Our target was a [ribosomal protein bS18]-alanine N-acetyltransferase, or possibly one domain of it, from an unclassified Candidatus Epulonipiscium. The binding site spanned several strands and the surrounding helices and loops, mixing aromatic and aliphatic side chains with charged ones.

Here is the target: MIIRKALEIDVDEIAEIEKNTFTLPWNKKEILQDLNNPIATYFVAVEDNKVVGYIGYWLVVGEASITSLAVREEYRQKGVAKTLLEKVLLTLKNNSAEFILLEVRVSNTIAQKLYTNFGFVEIAIRKNYYELPKEDAIVMKFKFLKEHTKYA

And here is the starting nanobody: QVQLVESGGGLVQAGGSLRLSCAASGADFFSTIATWFRQAPGKEREFVAAVGKYGDSATYLPSVKGRFTISRDNAKNTVYLQMSSLKPEDTAVYYCGGRGPRAPASYESFVYWGQGTQVTVSS

A model of the two together, with the target as the first chain:
């Protein structure tokens, strides 16, 4: 499995995953626009010569937000989401990010466990944040540790 | 559903100023990073500015840095773009964007865009 930055050639496969994952998927034009957004970064996971998952984030100075994380159904629970999230955490650390925010459905205990295992903590509830069905979101935050104690 | 409505565009002389507003017509939608983009005739959509959740972190397109200021009023669910020292090359439709919920998303926000507001700068 290879993790690399998303390219314009990946748009069709990202759109396919979007359509099969989300009720309100991005279309190809919207995906391409955010790939070219200077505050956005997207990574794809490639296996068997196809895109099997992707992750995206927005970064403004020290504040990051996960915009998307999706894995093809047949590749789930095989470490794809974990590997994508590891890449993002390393990349954001190297870009001086101070924290990462995300939202997740209160009913999505699998995703919550993934994020908790990475060190995300619940900081808030957004009531009725999600639609179809209407559901609360948990807001989770990851804080990067400062690396200054060894030399100060 | 969340709807983003931009306003405050218009016709202005070079060197003039305008203040754009973007109001979200839903829940507390602007609770994370918010953005402004623009699109000139015959050009690709171009990033202009973004602001973090608390309003104290912002980034700008280099050609507008020092002339444009992005800000937010979270109590009013509104994002602003203060534009000054306007130039003819700033002529474009201006769009705001932000993150909102996906359904039945297990993880993520969805990026939403407004319909845009026209800014025309004449010499």
């Amino acid at each position: 499995m290879i993790i690399r930055k998303a390219l314009e050639i990946d748009v069709d496969e990202i759109a396919e995953i979007e359509k099969n994952t989300f009720t309100l998927p991005w279309n190809k034009k919207e995906i391409l626009q955010d790939l070219n957004n200077p505050i956005a970064t997207y990574f794809v996971a490639v296996e068997d010569n196809k895109v099997v998952g992707y992750i995206g984030y927005w970064l403004v100075v020290g504040e990051a937000s996960i915009t998307s994380l999706a894995v093809r159904e047949e590749y789930r629970q095989k470490g794809v989401a974990k590997t994508l999230l590891e890449k993002v955490l390393l990349t954001l650390k190297n870009n001086s990010a101070e924290f990462i925010l995300l939202e997740v459905r209160v009913s999505n205990t699998i995703a919550q466990k993934l994020y908790t295992n990475f060190g995300f903590v619940e900081i808030a509830i957004r009531k009725n944040y999600y639609e179809l069905p209407k559901e609360d979101a948990i807001v989770m935050k990851f804080k990067f540790l400062k690396e200054h104690t060894k030399y100060a | 559903q969340v709807q983003l409505v931009e306003s405050g565009g218009g016709l202005v002389q070079a060197g003039g100023s305008l203040r754009l507003s973007c109001a979200a017509s839903g829940a507390d939608f602007f609770s994370t990073i918010a953005t402004w983009f623009r699109q000139a005739p015959g050009k690709e959509r171009e990033f202009v500015a973004a602001v973090g959740k608390y309003g104290d972190s912002a980034t700008y397109l280099p050609s507008v840095k020092g002339r444009f200021t992005i800000s937010r009023d979270n109590a009013k669910n509104t994002v602003y773009l203060q534009m000054s020292s306007l130039k003819p090359e700033d002529t474009a439709v201006y769009y705001c964007g932000g993150r909102g919920p996906r359904a039945p998303a297990s993880y993520e926000s969805f990026v939403y865009w407004g319909q845009g507001t026209q800014v025309t700068v004449s010499s």

Residues are numbered sequentially along each chain, without an antibody numbering scheme. Every structure and every mutation's effect came from computer prediction, and none was measured. Each variant was built on and compared with the best design so far, which I'll call the baseline.

## Variant 1: A103P/S106D

We began in the nanobody's CDR3 with A103P/S106D, which was predicted to be tolerated. Neither original residue had a steady contact. Pro103 only grazed target Leu24 and Asp106 found no partner, so the starting design remained the baseline.

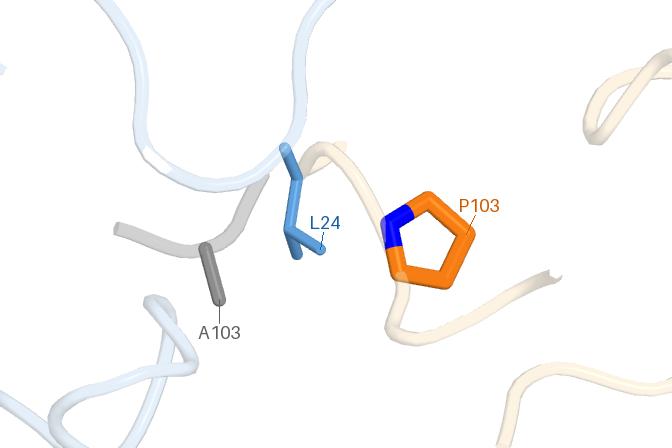
A103P near target Leu24, with the old side chain gray, the new one orange and target residues blue. These views use one predicted model apiece and draw its polar contacts as dashes; the discussion ignores those that don't recur across predictions.

## Variant 2: G52I/G98H/S109G

With G52I/G98H/S109G, predicted binding was much weaker, and no reliable pose emerged. Binder Gly52 in CDR2 had brushed target Val60 and Glu63, and Gly98 in CDR3 had brushed target Trp58. Bulkier residues may not have fitted there. Binder Ser109 also gave up the hydroxyl that bonded to target Glu103 and Tyr129, so we couldn't single out a cause.

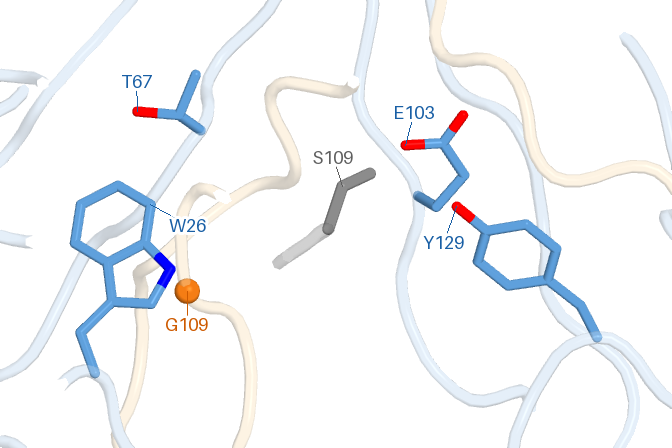
S109G, laid onto the earlier pose, with target Trp26, Thr67, Glu103 and Tyr129.

## Variant 3: R99P/A103G

The CDR3 pair R99P/A103G was predicted to stabilize the complex. Binder Arg99 had packed against target Trp58 and Ser65, hydrogen-bonded to the Ile66 backbone and formed a salt bridge with Glu103. Pro99 lost those polar bonds and rested against target Trp58 and Thr67. Binder Gly103 skimmed target Glu131, and binder Thr32 gained contact with target Leu101.

Proline restricts a backbone while glycine frees it, so perhaps the pair helped the loop settle. Both mutations entered the baseline.

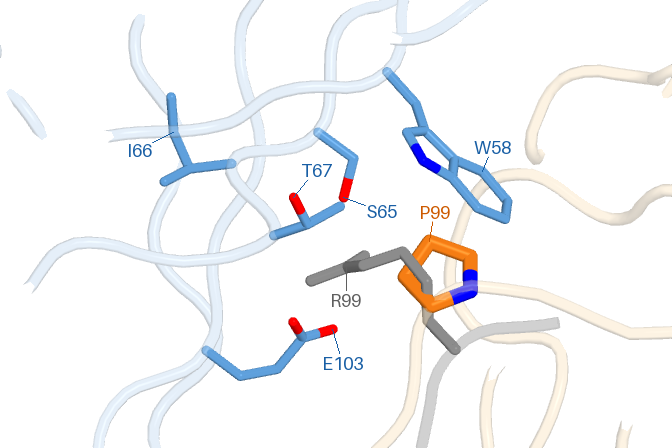
R99P among target Trp58, Ser65, Ile66, Thr67 and Glu103.

## Variant 4: D28K/G98W

D28K/G98W was predicted to be severely damaging. Binder Asp28 in CDR1 had held target Arg126 through a salt bridge and a backbone hydrogen bond, whereas Lys28 merely brushed target Tyr129. Binder Trp98 made no steady contact, and Thr32 lost target Leu101. Reversing a complementary charge and crowding the base of CDR3 were both plausible costs.

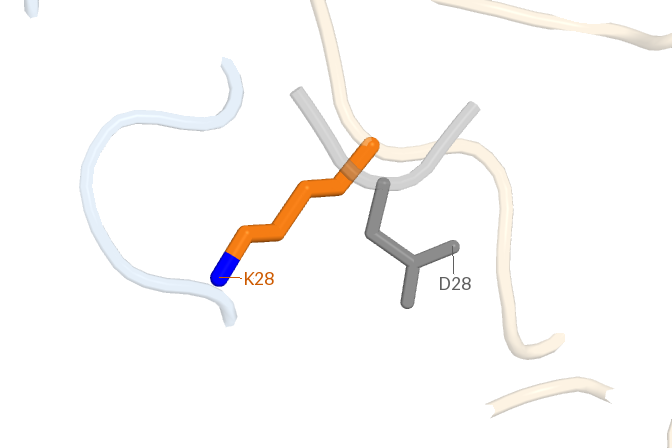
D28K, with no target residue close enough to be drawn.

## Variant 5: S31D/T32V

Predicted binding weakened with S31D/T32V in CDR1. Binder Ser31 had hydrogen-bonded to target Glu103 and leaned on Arg126, while Asp31 made only a backbone bond to Arg126. Binder Val32 touched target Leu101 more lightly than threonine had. New contacts elsewhere didn't compensate, and aspartate may have been a poor neighbor for the target's glutamate.

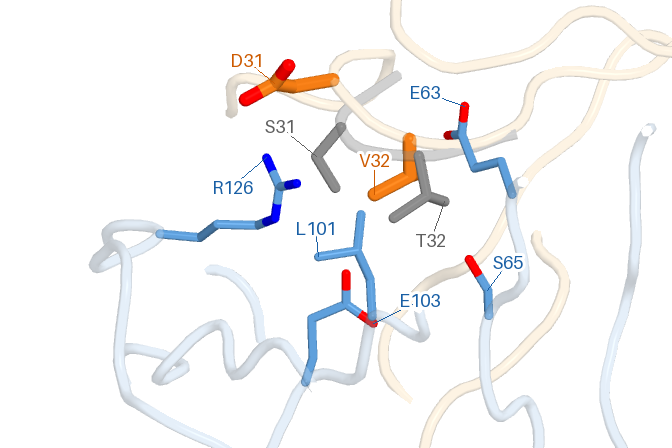
S31D/T32V near target Leu101, Glu103 and Arg126.

## Variant 6: P104H/S109H

Back in CDR3, P104H/S109H left predicted binding about the same. Binder Pro104 had only grazed target Leu132, and Ser109 had no steady contact in this baseline. Neither histidine found a lasting partner, and the baseline stood.

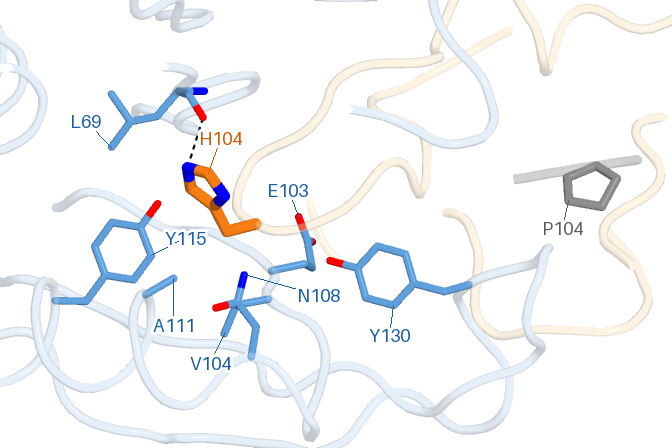
P104H with target residues including Glu103, Asn108 and Tyr130.

## Variant 7: T35K/P99T

T35K/P99T was predicted to destabilize the complex greatly, leaving no trustworthy pose. Binder Thr35 in CDR1 and Pro99 in CDR3 had both lain against target Trp58. A long, charged lysine may have fitted poorly there, or losing proline may have loosened the loop.

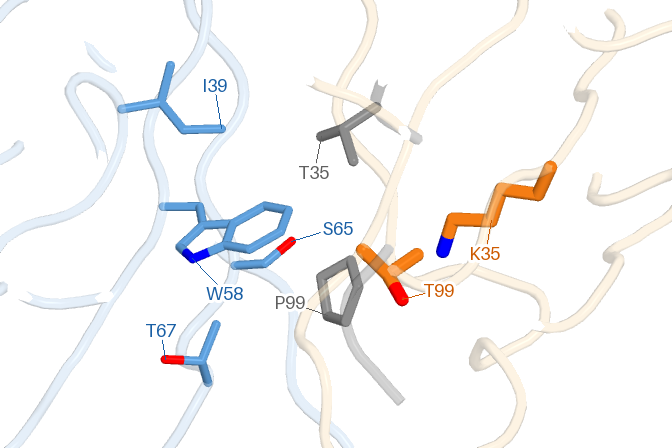
T35K/P99T with target Ile39, Trp58, Ser65 and Thr67.

## Variant 8: A105S/V111F/Y112T

Predicted binding was stronger with A105S/V111F/Y112T in CDR3. Where binder Ala105 had no steady partner, serine packed against target Thr21 and Phe22 and made a backbone hydrogen bond to Asn108. Binder Val111 had contacted only target Trp26. Phenylalanine reached both Trp26 and Trp58 and added a backbone bond to Trp26. Binder position 112 had no steady contact before or after.

An aromatic ring plausibly suited those two tryptophans, but we couldn't divide the credit. All three mutations were carried forward.

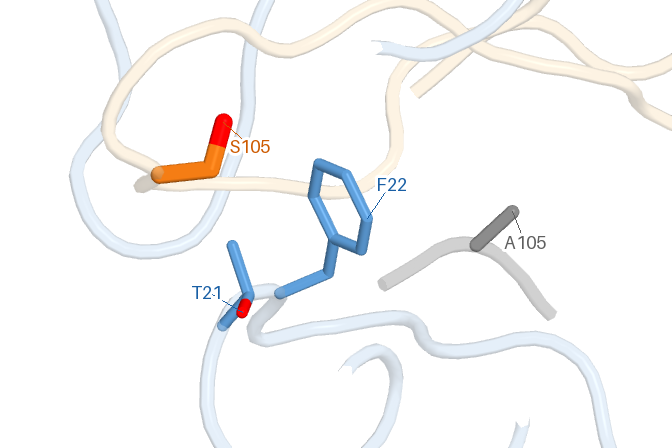
A105S beside target Thr21 and Phe22.

## Variant 9: G55L/R102L

G55L/R102L was predicted to be tolerated. In CDR2, binder Gly55 had no steady contact, while Leu55 met target Gly62, Glu63, Glu98 and Phe99. In CDR3, Arg102 had formed a salt bridge with target Glu18, packed against Phe22, Leu24 and Trp26, and made several hydrogen bonds. Leu102 managed only glancing contacts. Gains and losses may have canceled, or the arginine mattered less than its contacts suggested. The baseline stayed.

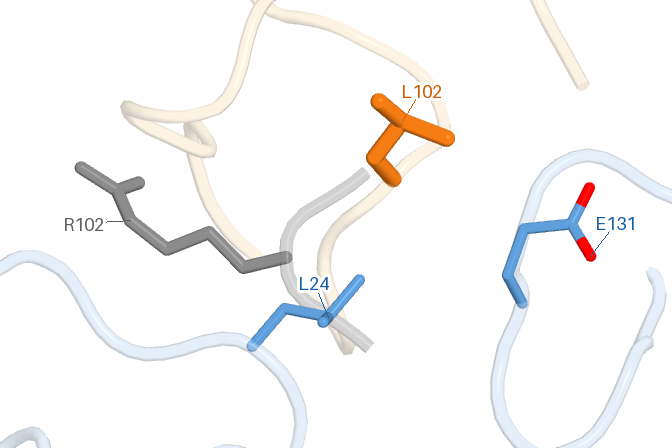
R102L with target Leu24 and Glu131.

## Variant 10: G55L/P101R

G55L/P101R also made no real difference to predicted binding. Binder Leu55 found the same partners, and Arg101 in CDR3 lay against target Tyr129 and Tyr130, as proline had. The pose shifted, and binder Arg102 lost its packing with target Phe22. So Leu55 had twice added contacts without a net gain, and we kept the baseline.

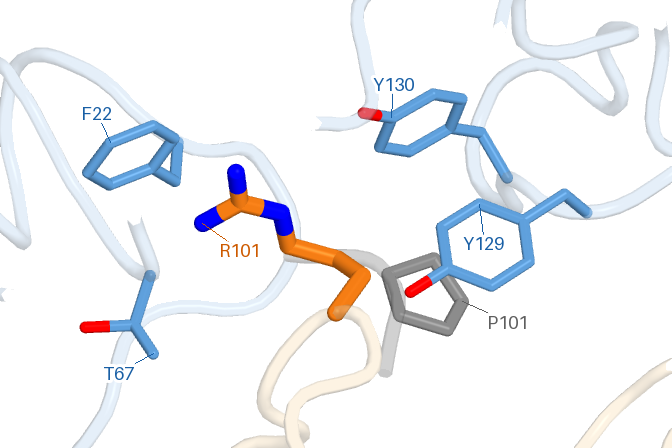
P101R with target Phe22, Thr67, Tyr129 and Tyr130.

## Variant 11: G52S/Y54S

In CDR2, G52S/Y54S was predicted to be damaging. Binder Ser52 pressed against target Glu63, which glycine had only brushed. Binder Tyr54 had packed against target Phe99, but Ser54 just skimmed Glu63. Losing the aromatic pairing could explain the result, as could adding a side chain at position 52.

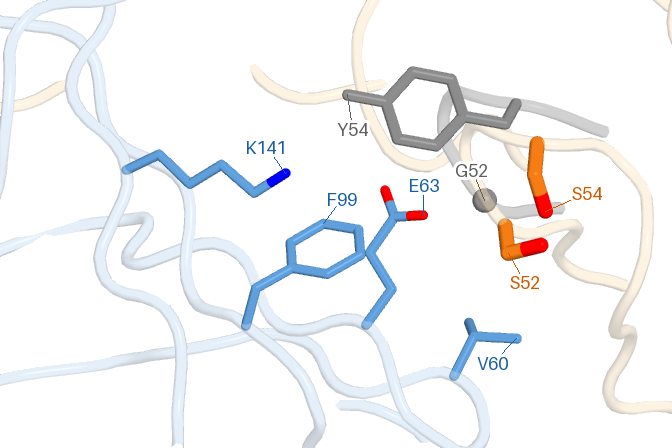
G52S/Y54S with target Val60, Glu63, Phe99 and Lys141.

## Variant 12: I33V/S57L

I33V/S57L made predicted binding far weaker. Binder Ile33 in CDR1 had spanned target Trp58, Val60, Glu63 and Ala64, and the shorter valine kept only the first two. In CDR2, Leu57 contacted target Val61, as serine had. The pose moved, and binder Asp28 lost its backbone bond to target Arg126. Valine may have underfilled the patch, though leucine's bulk could also have mattered.

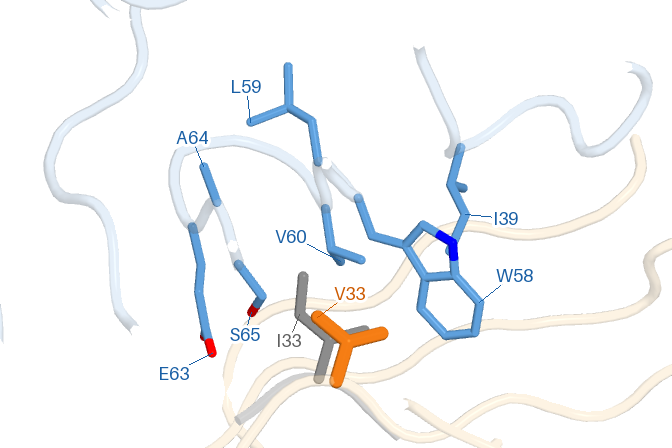
I33V with target Trp58, Val60, Glu63 and Ala64.

## Variant 13: A58P/Y107H

A large predicted destabilization followed A58P/Y107H. Binder Tyr107 in CDR3 had nestled among target Leu69, Ala81, Ala111 and Leu114, bonding backbone to backbone with Leu69. In the shifted pose, His107 merely grazed target Glu30. The smaller, more polar ring probably suited that hydrophobic pocket less well. Binder position 58 touched the target only lightly either way, but proline could have distorted CDR2.

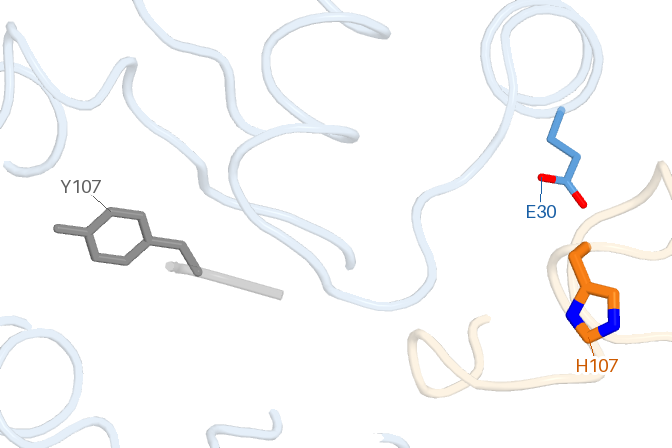
Y107H near target Glu30.

## Variant 14: G52W/P99I

G52W/P99I was predicted to be highly damaging. Binder Trp52 made far more contact than glycine, packing against target Val60, Glu63, Ala64 and Ser65 and hydrogen-bonding to Glu63. Binder Ile99 kept target Trp58 but lost proline's backbone bond to Tyr129. The pose shifted, separating binder Lys53 and Tyr54 from their earlier bond to target Glu63 and packing with Phe99, respectively. The tryptophan may have displaced its neighbors.

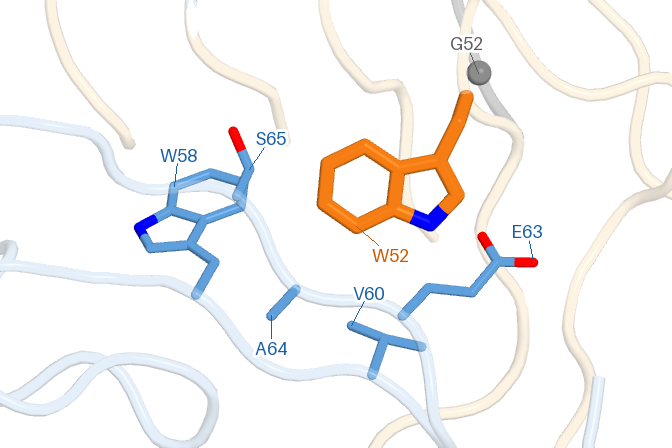
G52W with target Trp58, Val60, Glu63, Ala64 and Ser65.

## Variant 15: I33V/T59K

With I33V/T59K, predicted binding was again much weaker. Binder Val33 once more lost target Glu63 and Ala64, and the pose shifted. In CDR2, Thr59 had rested on target Val60, whereas Lys59 lay against Ile39. Two large losses sharing I33V cast suspicion on the valine, although it was never tested alone.

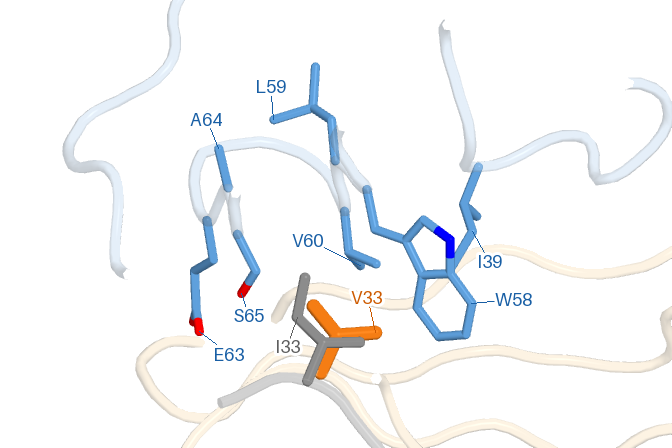
I33V with target Ile39, Trp58, Val60, Glu63 and Ala64.

## What the predictions favored

The best design was variant 8, carrying R99P/A103G/A105S/V111F/Y112T. Its predicted binding was much stronger than the starting design's, and its modeled interface was moderately confident.

Here is its sequence: QVQLVESGGGLVQAGGSLRLSCAASGADFFSTIATWFRQAPGKEREFVAAVGKYGDSATYLPSVKGRFTISRDNAKNTVYLQMSSLKPEDTAVYYCGGPGPRGPSSYESFFTWGQGTQVTVSS

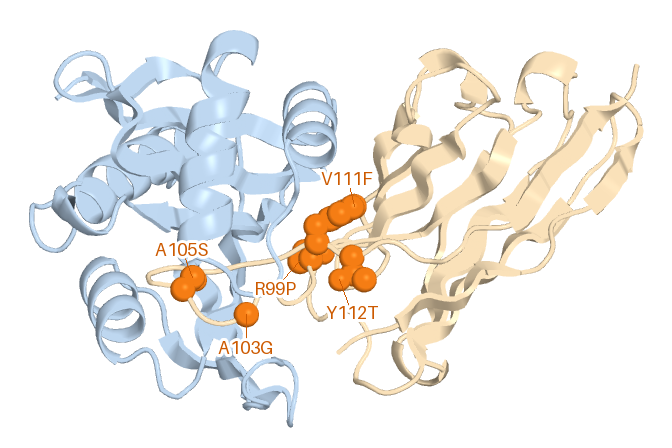
The final complex, with the target pale blue, the binder pale orange and the changed side chains as orange spheres.

So what did this target want? Mutations always came in groups, so each preference is an inference. The predictions favored close, largely nonpolar packing around target Trp58, supplied by binder Ile33, Thr35, Pro99 and Phe111, the last also reaching target Trp26. They favored aromatic rings at binder position 107, in the target's Leu69 pocket, and at 54, against target Phe99. Small polar residues suited the remaining contacts: binder Asp28 and Ser31 by target Arg126, and Ser105 by target Thr21 and Phe22.

Binder positions 55, 101 and 102 accepted substitutions in the pairs tried. The changes to avoid, on these predictions, were adding side chains to binder Gly52 or Gly98, shortening Ile33, replacing Pro99 with threonine or isoleucine, and putting lysine at 28, 35 or 59. Extra contacts alone were no guarantee of stronger predicted binding.